Target: TATA-box-binding protein-associated factor RNA polymerase I subunit B, from Plakobranchus ocellatus

Target sequence: MDQLRQPPELDFSSTYGLAERWRKWKQSMQLYLDLAMKAKSDEEKCSAFLYLIATEGREIFNTFNLDEQKLQNLIDAFDNYCKPKENITVKKSNENRNI

Starting minibinder: SKEEDAKVFLRSVMILIENPDEYSEAEFEEIMKEYYKNYGSLWPENKMKGFEALLERIKTYLLENAEGKYSEEDVEAFKEKARKVVEELINQ

Here is the predicted structure of the unmutated complex.
């Protein structure tokens, strides 16, 4: 009986608050996978993840070029994508670091 | 494995405690039913009372905290208490 609420779509249209929206979405998704899909394979859970994160999330996923599609790798990749832009800026400006 | 299932249970408990505004009482009841269906065999009968008591305390906590009644410090203290209860039940 799979009556558990699915996580709502994650909104990627703005970076404002994205890290917190991702943190909450990730926890809701993990609870759903742990309970409603406990008996499913890692591959099936990855398919559910990509379905639940919706169209914009799938487009972002397509940019990751993951070596191996496992649930933990999906989570880790979105953890990195959804970090505050400061992490991305620091990487880009690493050669220009004078601050 | 029995150890992996216990880790998933603990993770599920922590998610519920950390997100008190995300789940209605009806949703929490469905979560408890699904948990018992999938993980109820983890625990010998003599430990089931401890798990039931923990889940009831989590439900009470969630109902009281639905409006943000508890501080972040209160949430962390409850998480630590829940972790210790789960660890005691697993290790006994």
């Amino acid at each position: 009986m799979d009556q558990l609420r699915q996580p709502p779509e994650l909104d990627f249209s703005s970076t404002y608050g994205l890290a917190e929206r991702w943190r909450k979405w990730k926890q809701s998704m993990q609870l759903y996978l742990d309970l409603a899909m406990k008996a499913k394979s890692d591959e099936e859970k990855c398919s559910a993840f990509l379905y639940l994160i919706a169209t914009e999330g799938r487009e972002i996923f397509n940019t990751f070029n993951l070596d191996e599609q496992k649930l933990q790798n999906l989570i880790d990749a979105f953890d990195n994508y959804c970090k505050p832009k400061e992490n991305i800026t620091v990487k880009k400006s690493n050669e220009n670091r004078n601050i | 494995s029995k150890e992996e299932d216990a880790k998933v249970f603990l993770r599920s408990v922590m998610i519920l405690i950390e997100n008190p505004d995300e789940y209605s009482e009806a949703e929490f009841e469905e979560i408890m039913k699904e948990y018992y269906k999938n993980y109820g065999s983890l625990w010998p009968e003599n430990k089931m009372k401890g798990f039931e008591a923990l889940l009831e305390r989590i439900k009470t906590y969630l109902l009281e905290n639905a409006e943000g009644k508890y501080s972040e410090e209160d949430v962390e203290a409850f998480k630590e208490k829940a972790r210790k209860v789960v660890e005691e039940l697993i290790n006994q």

All structures and outcomes here are computed predictions, plausible but untested by experiment.

## Variant 1

Were the binder to take on Arg11 to Leu, Ile15 to Gln and Ile31 to Lys, the predicted result would be weaker binding than with the starting design, the first baseline. Binder Arg11 normally forms a salt bridge with target Asp34, Ile15 lies against target Gln27 and Leu31, and Ile31 against target Leu4 and Leu31. The variant has no reliable pose, and the three mutations cannot be weighed separately.

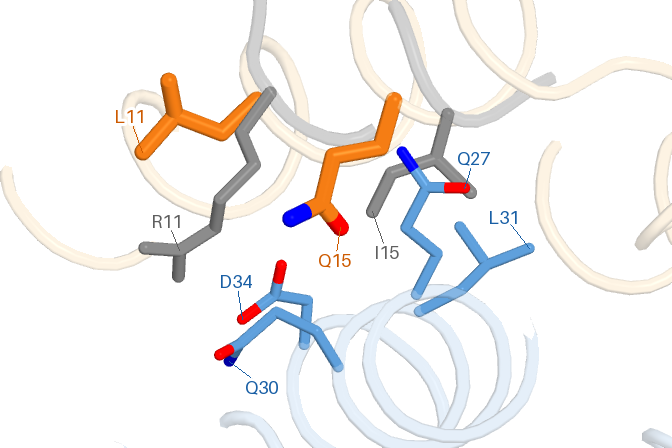
Ile15 to Gln and Arg11 to Leu, overlaid on the baseline pose near target Gln27, Gln30, Leu31 and Asp34, with old side chains gray, new ones orange and target residues blue. In every panel, a dashed line is a polar contact in that particular model; some don't hold up in repeat predictions, and the text doesn't count them.

## Variant 2

Next is Ser12 to Tyr, in the binder's first helix. Verdict: a predicted loss. The serine only grazes target Leu31, Asp34 and Leu35. The tyrosine variant cannot be placed with confidence, perhaps because the gap is too narrow for a ring.

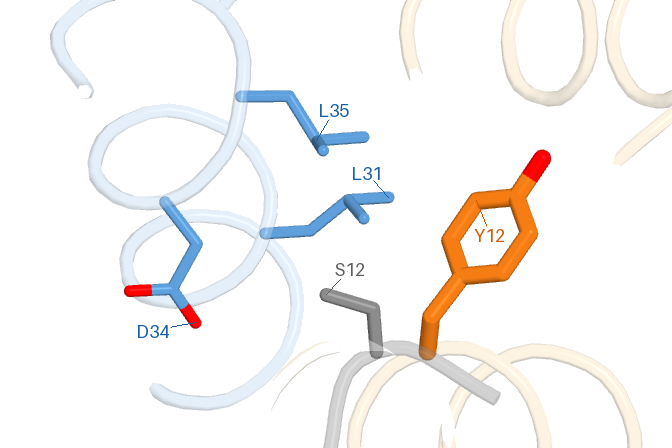
Ser12 to Tyr, beside target Leu31, Asp34 and Leu35.

## Variant 3

The complex bearing binder Tyr39 to Asp is likely looser than the baseline's. From the second helix, the tyrosine hydrogen-bonds to the backbone of target Asp34 and rests on target Leu35 and Lys38. No dependable pose emerges for aspartate, which is probably too short and too polar for those jobs.

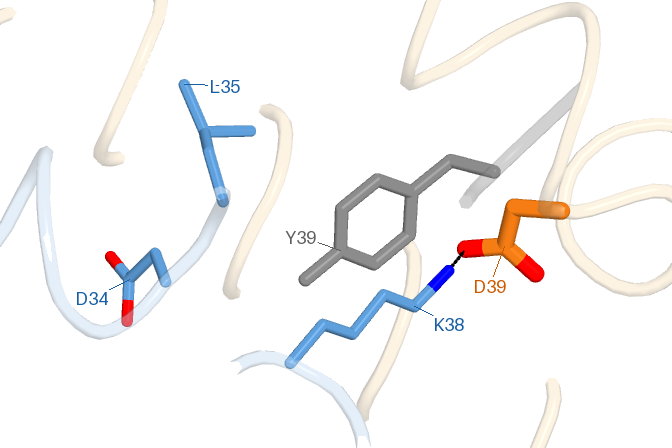
Tyr39 to Asp, beside target Asp34, Leu35 and Lys38.

## Variant 4

Here Ile15 to Gln is evaluated alone, and the resulting binder is predicted to hold more loosely than the baseline. The isoleucine, in the first helix, covers target Gln27 and Leu31. With glutamine the pose is uncertain, which suggests that a polar amide is a poor partner for the target leucine.

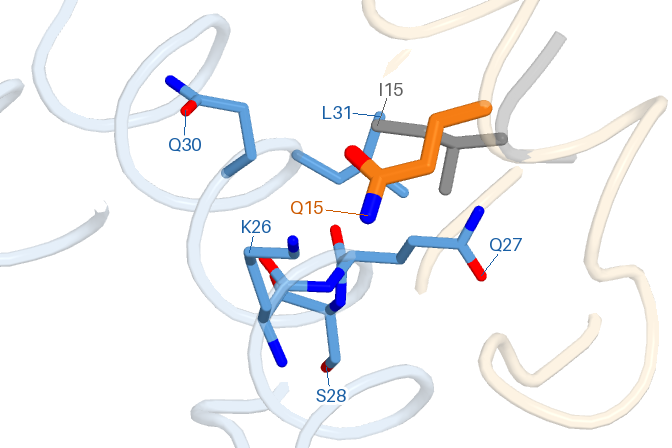
Ile15 to Gln, overlaid on the baseline pose near target Gln27, Gln30 and Leu31.

## Variant 5

The sequence containing Arg11 to Pro is expected to bind more loosely. Proline gives up the arginine's salt bridge to target Asp34 and its contact with target Gln30, and may also kink the binder's first helix. The model finds no convincing placement.

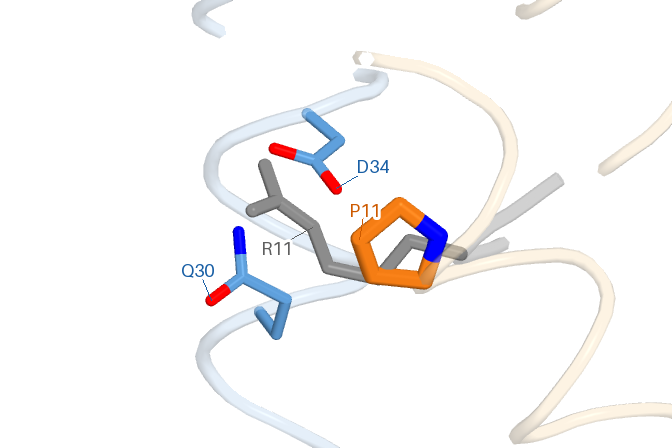
Arg11 to Pro, beside target Gln30 and Asp34.

## Variant 6

With Arg11 to Phe, predicted binding worsens. Phenylalanine offers bulk that could lie against target Gln30, but no charge to pair with target Asp34. The pose is again unresolved.

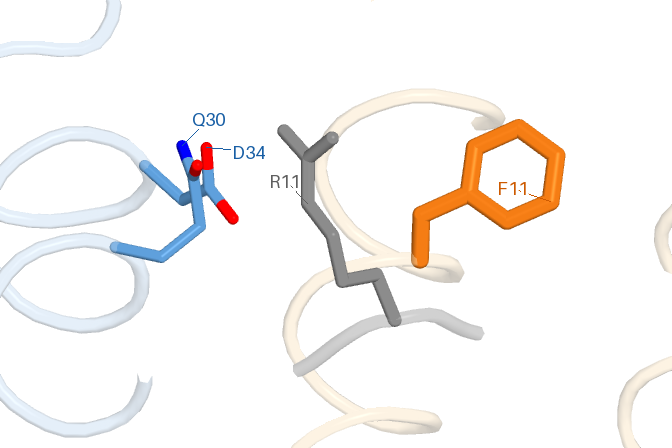
Arg11 to Phe, overlaid on the baseline pose near target Gln30 and Asp34.

## Variant 7

Were the binder to take on Arg11 to Leu alone, the model would expect a loss of binding. Leucine suits helices, yet it too yields no trustworthy pose. All three replacements remove the positive charge, so the missing salt bridge to target Asp34 is the simplest shared explanation.

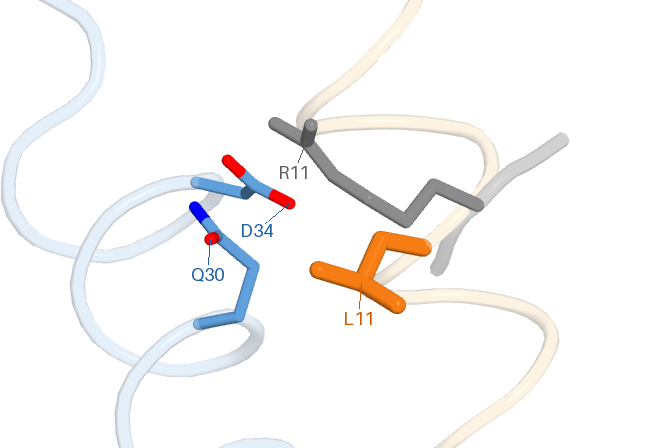
Arg11 to Leu, overlaid on the baseline pose near target Gln30 and Asp34.

## Variant 8

Glu22 to Asp, Glu30 to Asp and Asn38 to His come together. Verdict: a computed loss. In the baseline, binder loop residue Glu22 forms a salt bridge with target Lys24 and a backbone hydrogen bond with target Arg5. Binder Glu30 skims the target's N-terminus, while Asn38 hydrogen-bonds to the backbone of target Leu35. Shorter acids or a bulkier ring could upset this fit, but the pose is uncertain and no mutation can be singled out.

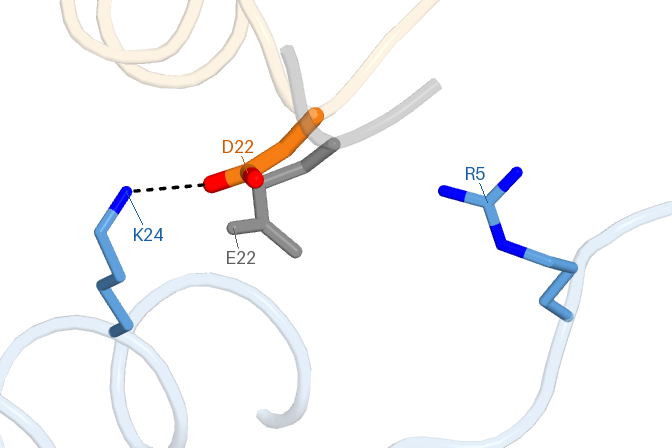
Glu22 to Asp, beside target Arg5 and Lys24.

## Variant 9

The complex bearing binder Ile15 to Tyr is likely looser than the baseline's, and its arrangement is unclear. Since both glutamine and tyrosine fare worse, the spot over target Gln27 and Leu31 seems to prefer a compact, nonpolar side chain.

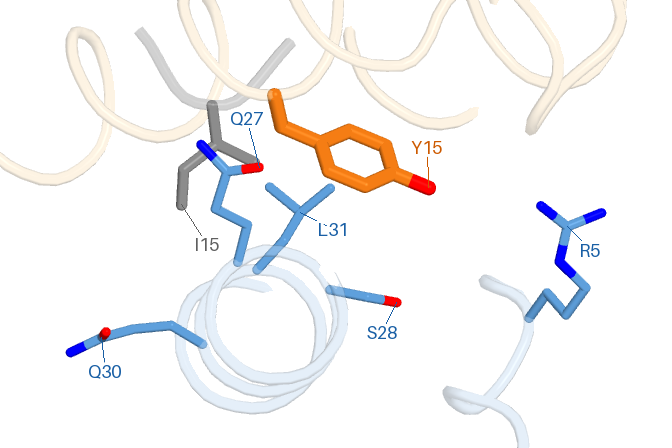
Ile15 to Tyr, with target Arg5, Gln27, Gln30 and Leu31.

## Variant 10

Trp43 to Phe is evaluated, and the resulting binder is predicted to be far tighter than the baseline. Neither residue at this loop position keeps steady contact with the target, so contacts do not explain the gain. The smaller ring may sit better in the binder's own fold. This variant becomes the baseline.

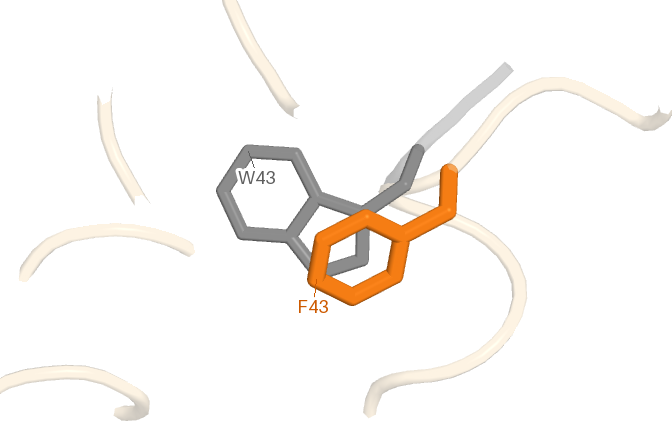
Trp43 to Phe, with no target residue close enough to draw.

## Variant 11

The sequence containing Val85 to Thr is expected to bind more tightly. This swaps a methyl for a hydroxyl in the binder's fourth helix. There is no lasting target contact before or after, so the cause is unclear. Thr85 joins Phe43 in the baseline.

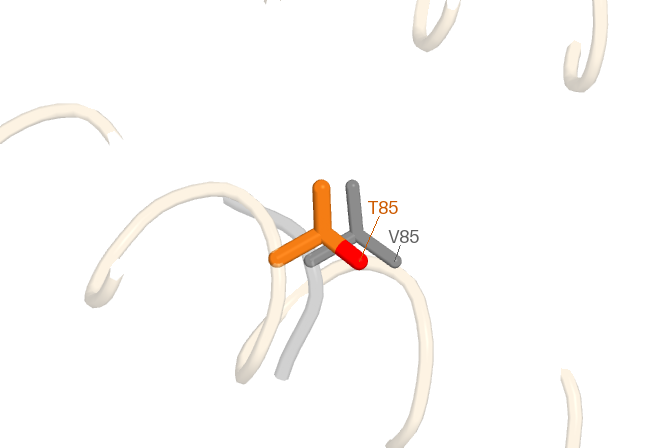
Val85 to Thr, with no target residue close enough to draw.

## Variant 12

With Pro44 to Ser, predicted binding worsens. Neither side chain holds a contact with the target. Proline may help by stiffening the binder loop that carries Phe43, though this is conjecture.

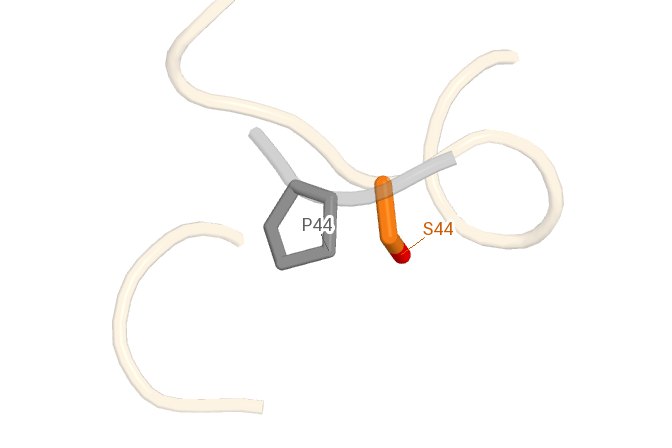
Pro44 to Ser, with no target residue close enough to draw.

## Variant 13

Were the binder to take on Val8 to Ala, Tyr23 to Phe and Glu27 to Lys, predicted binding would fall sharply. Binder Val8 rests on target Asp34, Tyr23 on target Arg5 and Leu31, and Glu27 forms a salt bridge with target Arg5. The variant has no reliable pose. Repulsion between the new lysine and that arginine is a plausible cause, but it is not tested alone.

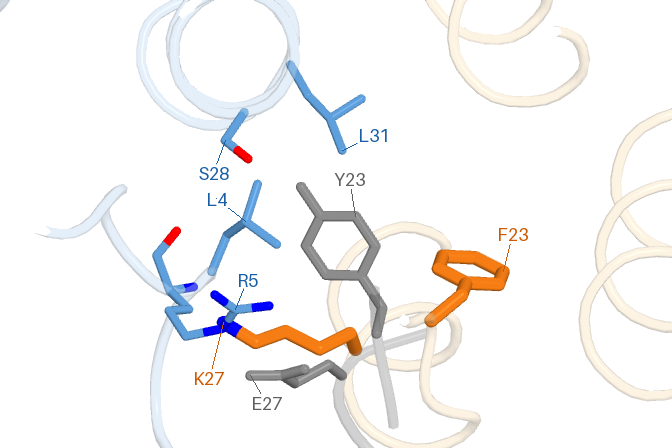
Tyr23 to Phe and Glu27 to Lys, overlaid on the baseline pose near target Leu4, Arg5 and Leu31.

## Variant 14

Next is Lys7 to Glu. Verdict: a large predicted loss. Neither residue steadily touches the target, leaving the result unexplained by contacts. Another negative charge near the binder's Glu3, Glu4 and Asp5 might unsettle its first helix.

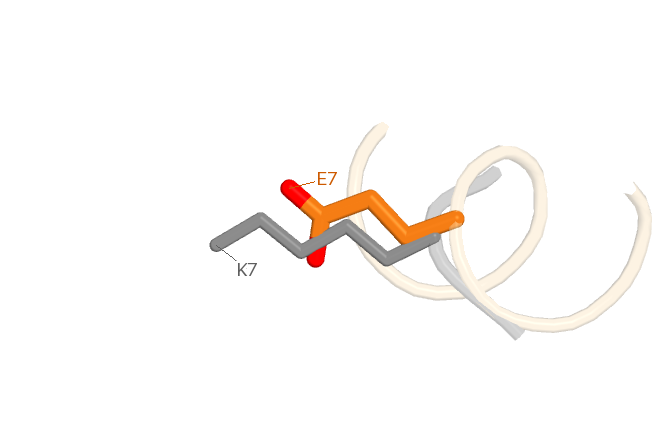
Lys7 to Glu, with no target residue close enough to draw.

## Variant 15

The complex bearing binder Glu22 to Leu, Glu27 to Val and Tyr35 to Gln is likely far looser than the baseline's. The backbone hydrogen bond and salt bridge to target Arg5 both disappear, and the new leucine and valine merely brush target Ser28 and Leu4, respectively. Binder Gln35 still lies against target Leu35, but binder Tyr39 no longer does. As in variant 13, losing the grip on target Arg5 may matter, though the mutations cannot be separated.

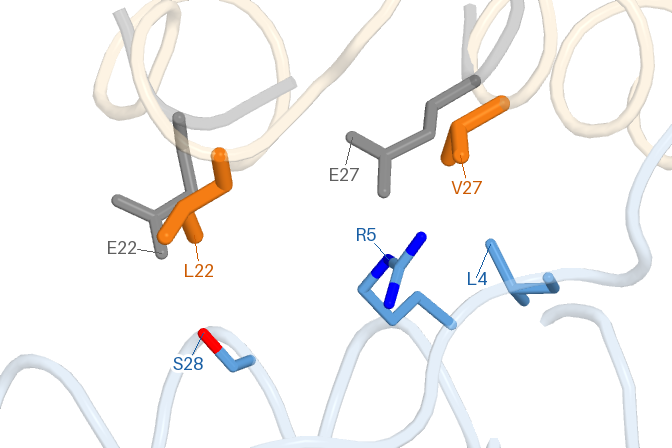
Glu22 to Leu and Glu27 to Val, beside target Leu4, Arg5 and Ser28.

## Variant 16

Val8 to Ala, Glu30 to Leu and Arg57 to Glu are evaluated together, and the resulting binder is predicted to be tighter than the baseline. In the second helix, binder Glu30 only grazes target Asp2, whereas Leu30 settles against target Asp2, Gln3 and Leu4. Replacing an acid near an acid with nonpolar packing could explain the gain, but no variant isolates it.

Binder Ala8 retains little contact with target Asp34, position 57 has no steady contact either way, and Tyr39 loses its packing on target Leu35. All three mutations enter the baseline.

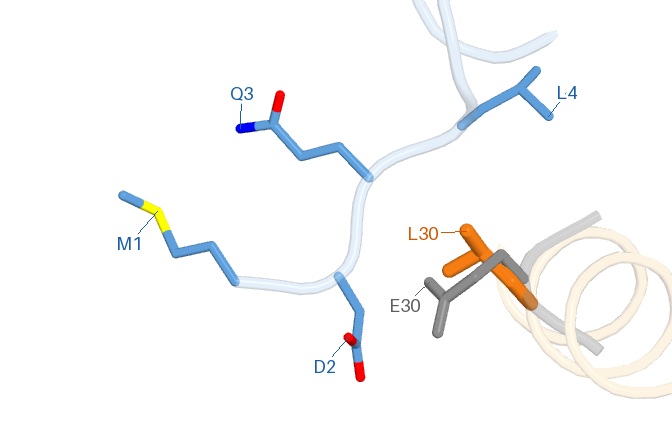
Glu30 to Leu, beside target Met1, Asp2, Gln3 and Leu4.

## Variant 17

The sequence containing Asp5 to Glu is expected to bind more loosely. The longer acid, in the binder's first helix, keeps the salt bridge to target Lys38 and adds packing against it. These contacts do not account for the loss, although glutamate's extra flexibility may carry a cost.

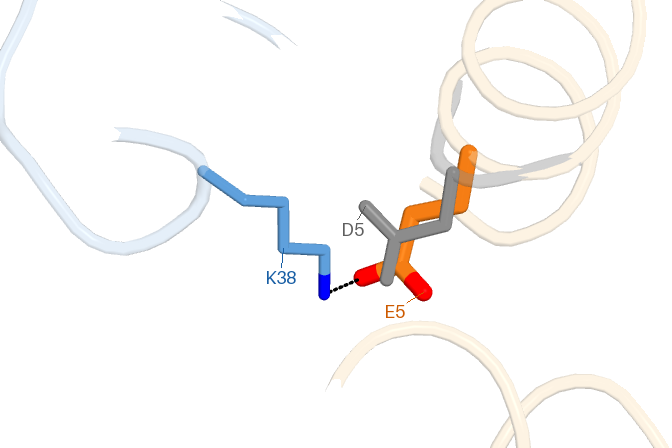
Asp5 to Glu, beside target Lys38.

## What the target wants

The best design is variant 16, which carries Val8 to Ala, Glu30 to Leu, Trp43 to Phe, Arg57 to Glu and Val85 to Thr. It has a confidently modelled interface and is predicted to bind far better than the start.

Final sequence: SKEEDAKAFLRSVMILIENPDEYSEAEFELIMKEYYKNYGSLFPENKMKGFEALLEEIKTYLLENAEGKYSEEDVEAFKEKARKTVEELINQ

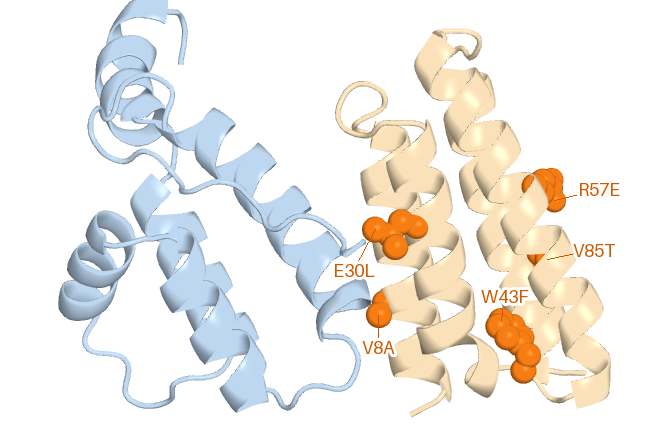
The final complex, with the target pale blue, the binder pale orange and side chains that differ from the start as orange spheres.

The predictions favor matched charges: binder Arg11 for target Asp34, the short Asp5 for target Lys38, Glu22 for target Lys24 and Glu27 for target Arg5. Support for the last two comes from the modelled pose and combined mutations only.

They also favor a compact nonpolar Ile15, which finally rests on target Gln27 and Gln30, and a small residue at binder position 12. Binder Leu16 and Tyr23 cover target Leu31, while Leu30, Ile31 and Tyr35 supply packing across target Leu4 and Leu35. Polar groups complete the fit, with binder Glu18 and Asn19 hydrogen-bonding to target Gln27, and Asn38 and Tyr39 to the target's backbone.

In the binder, the predictions argue against an uncharged position 11, tyrosine at 12, a polar or bulky 15, aspartate at 39 and, less certainly, losing the acid at 27. Positions without steady target contact matter too: Phe43, Thr85, Pro44 and Lys7 are each favored over the alternative tried.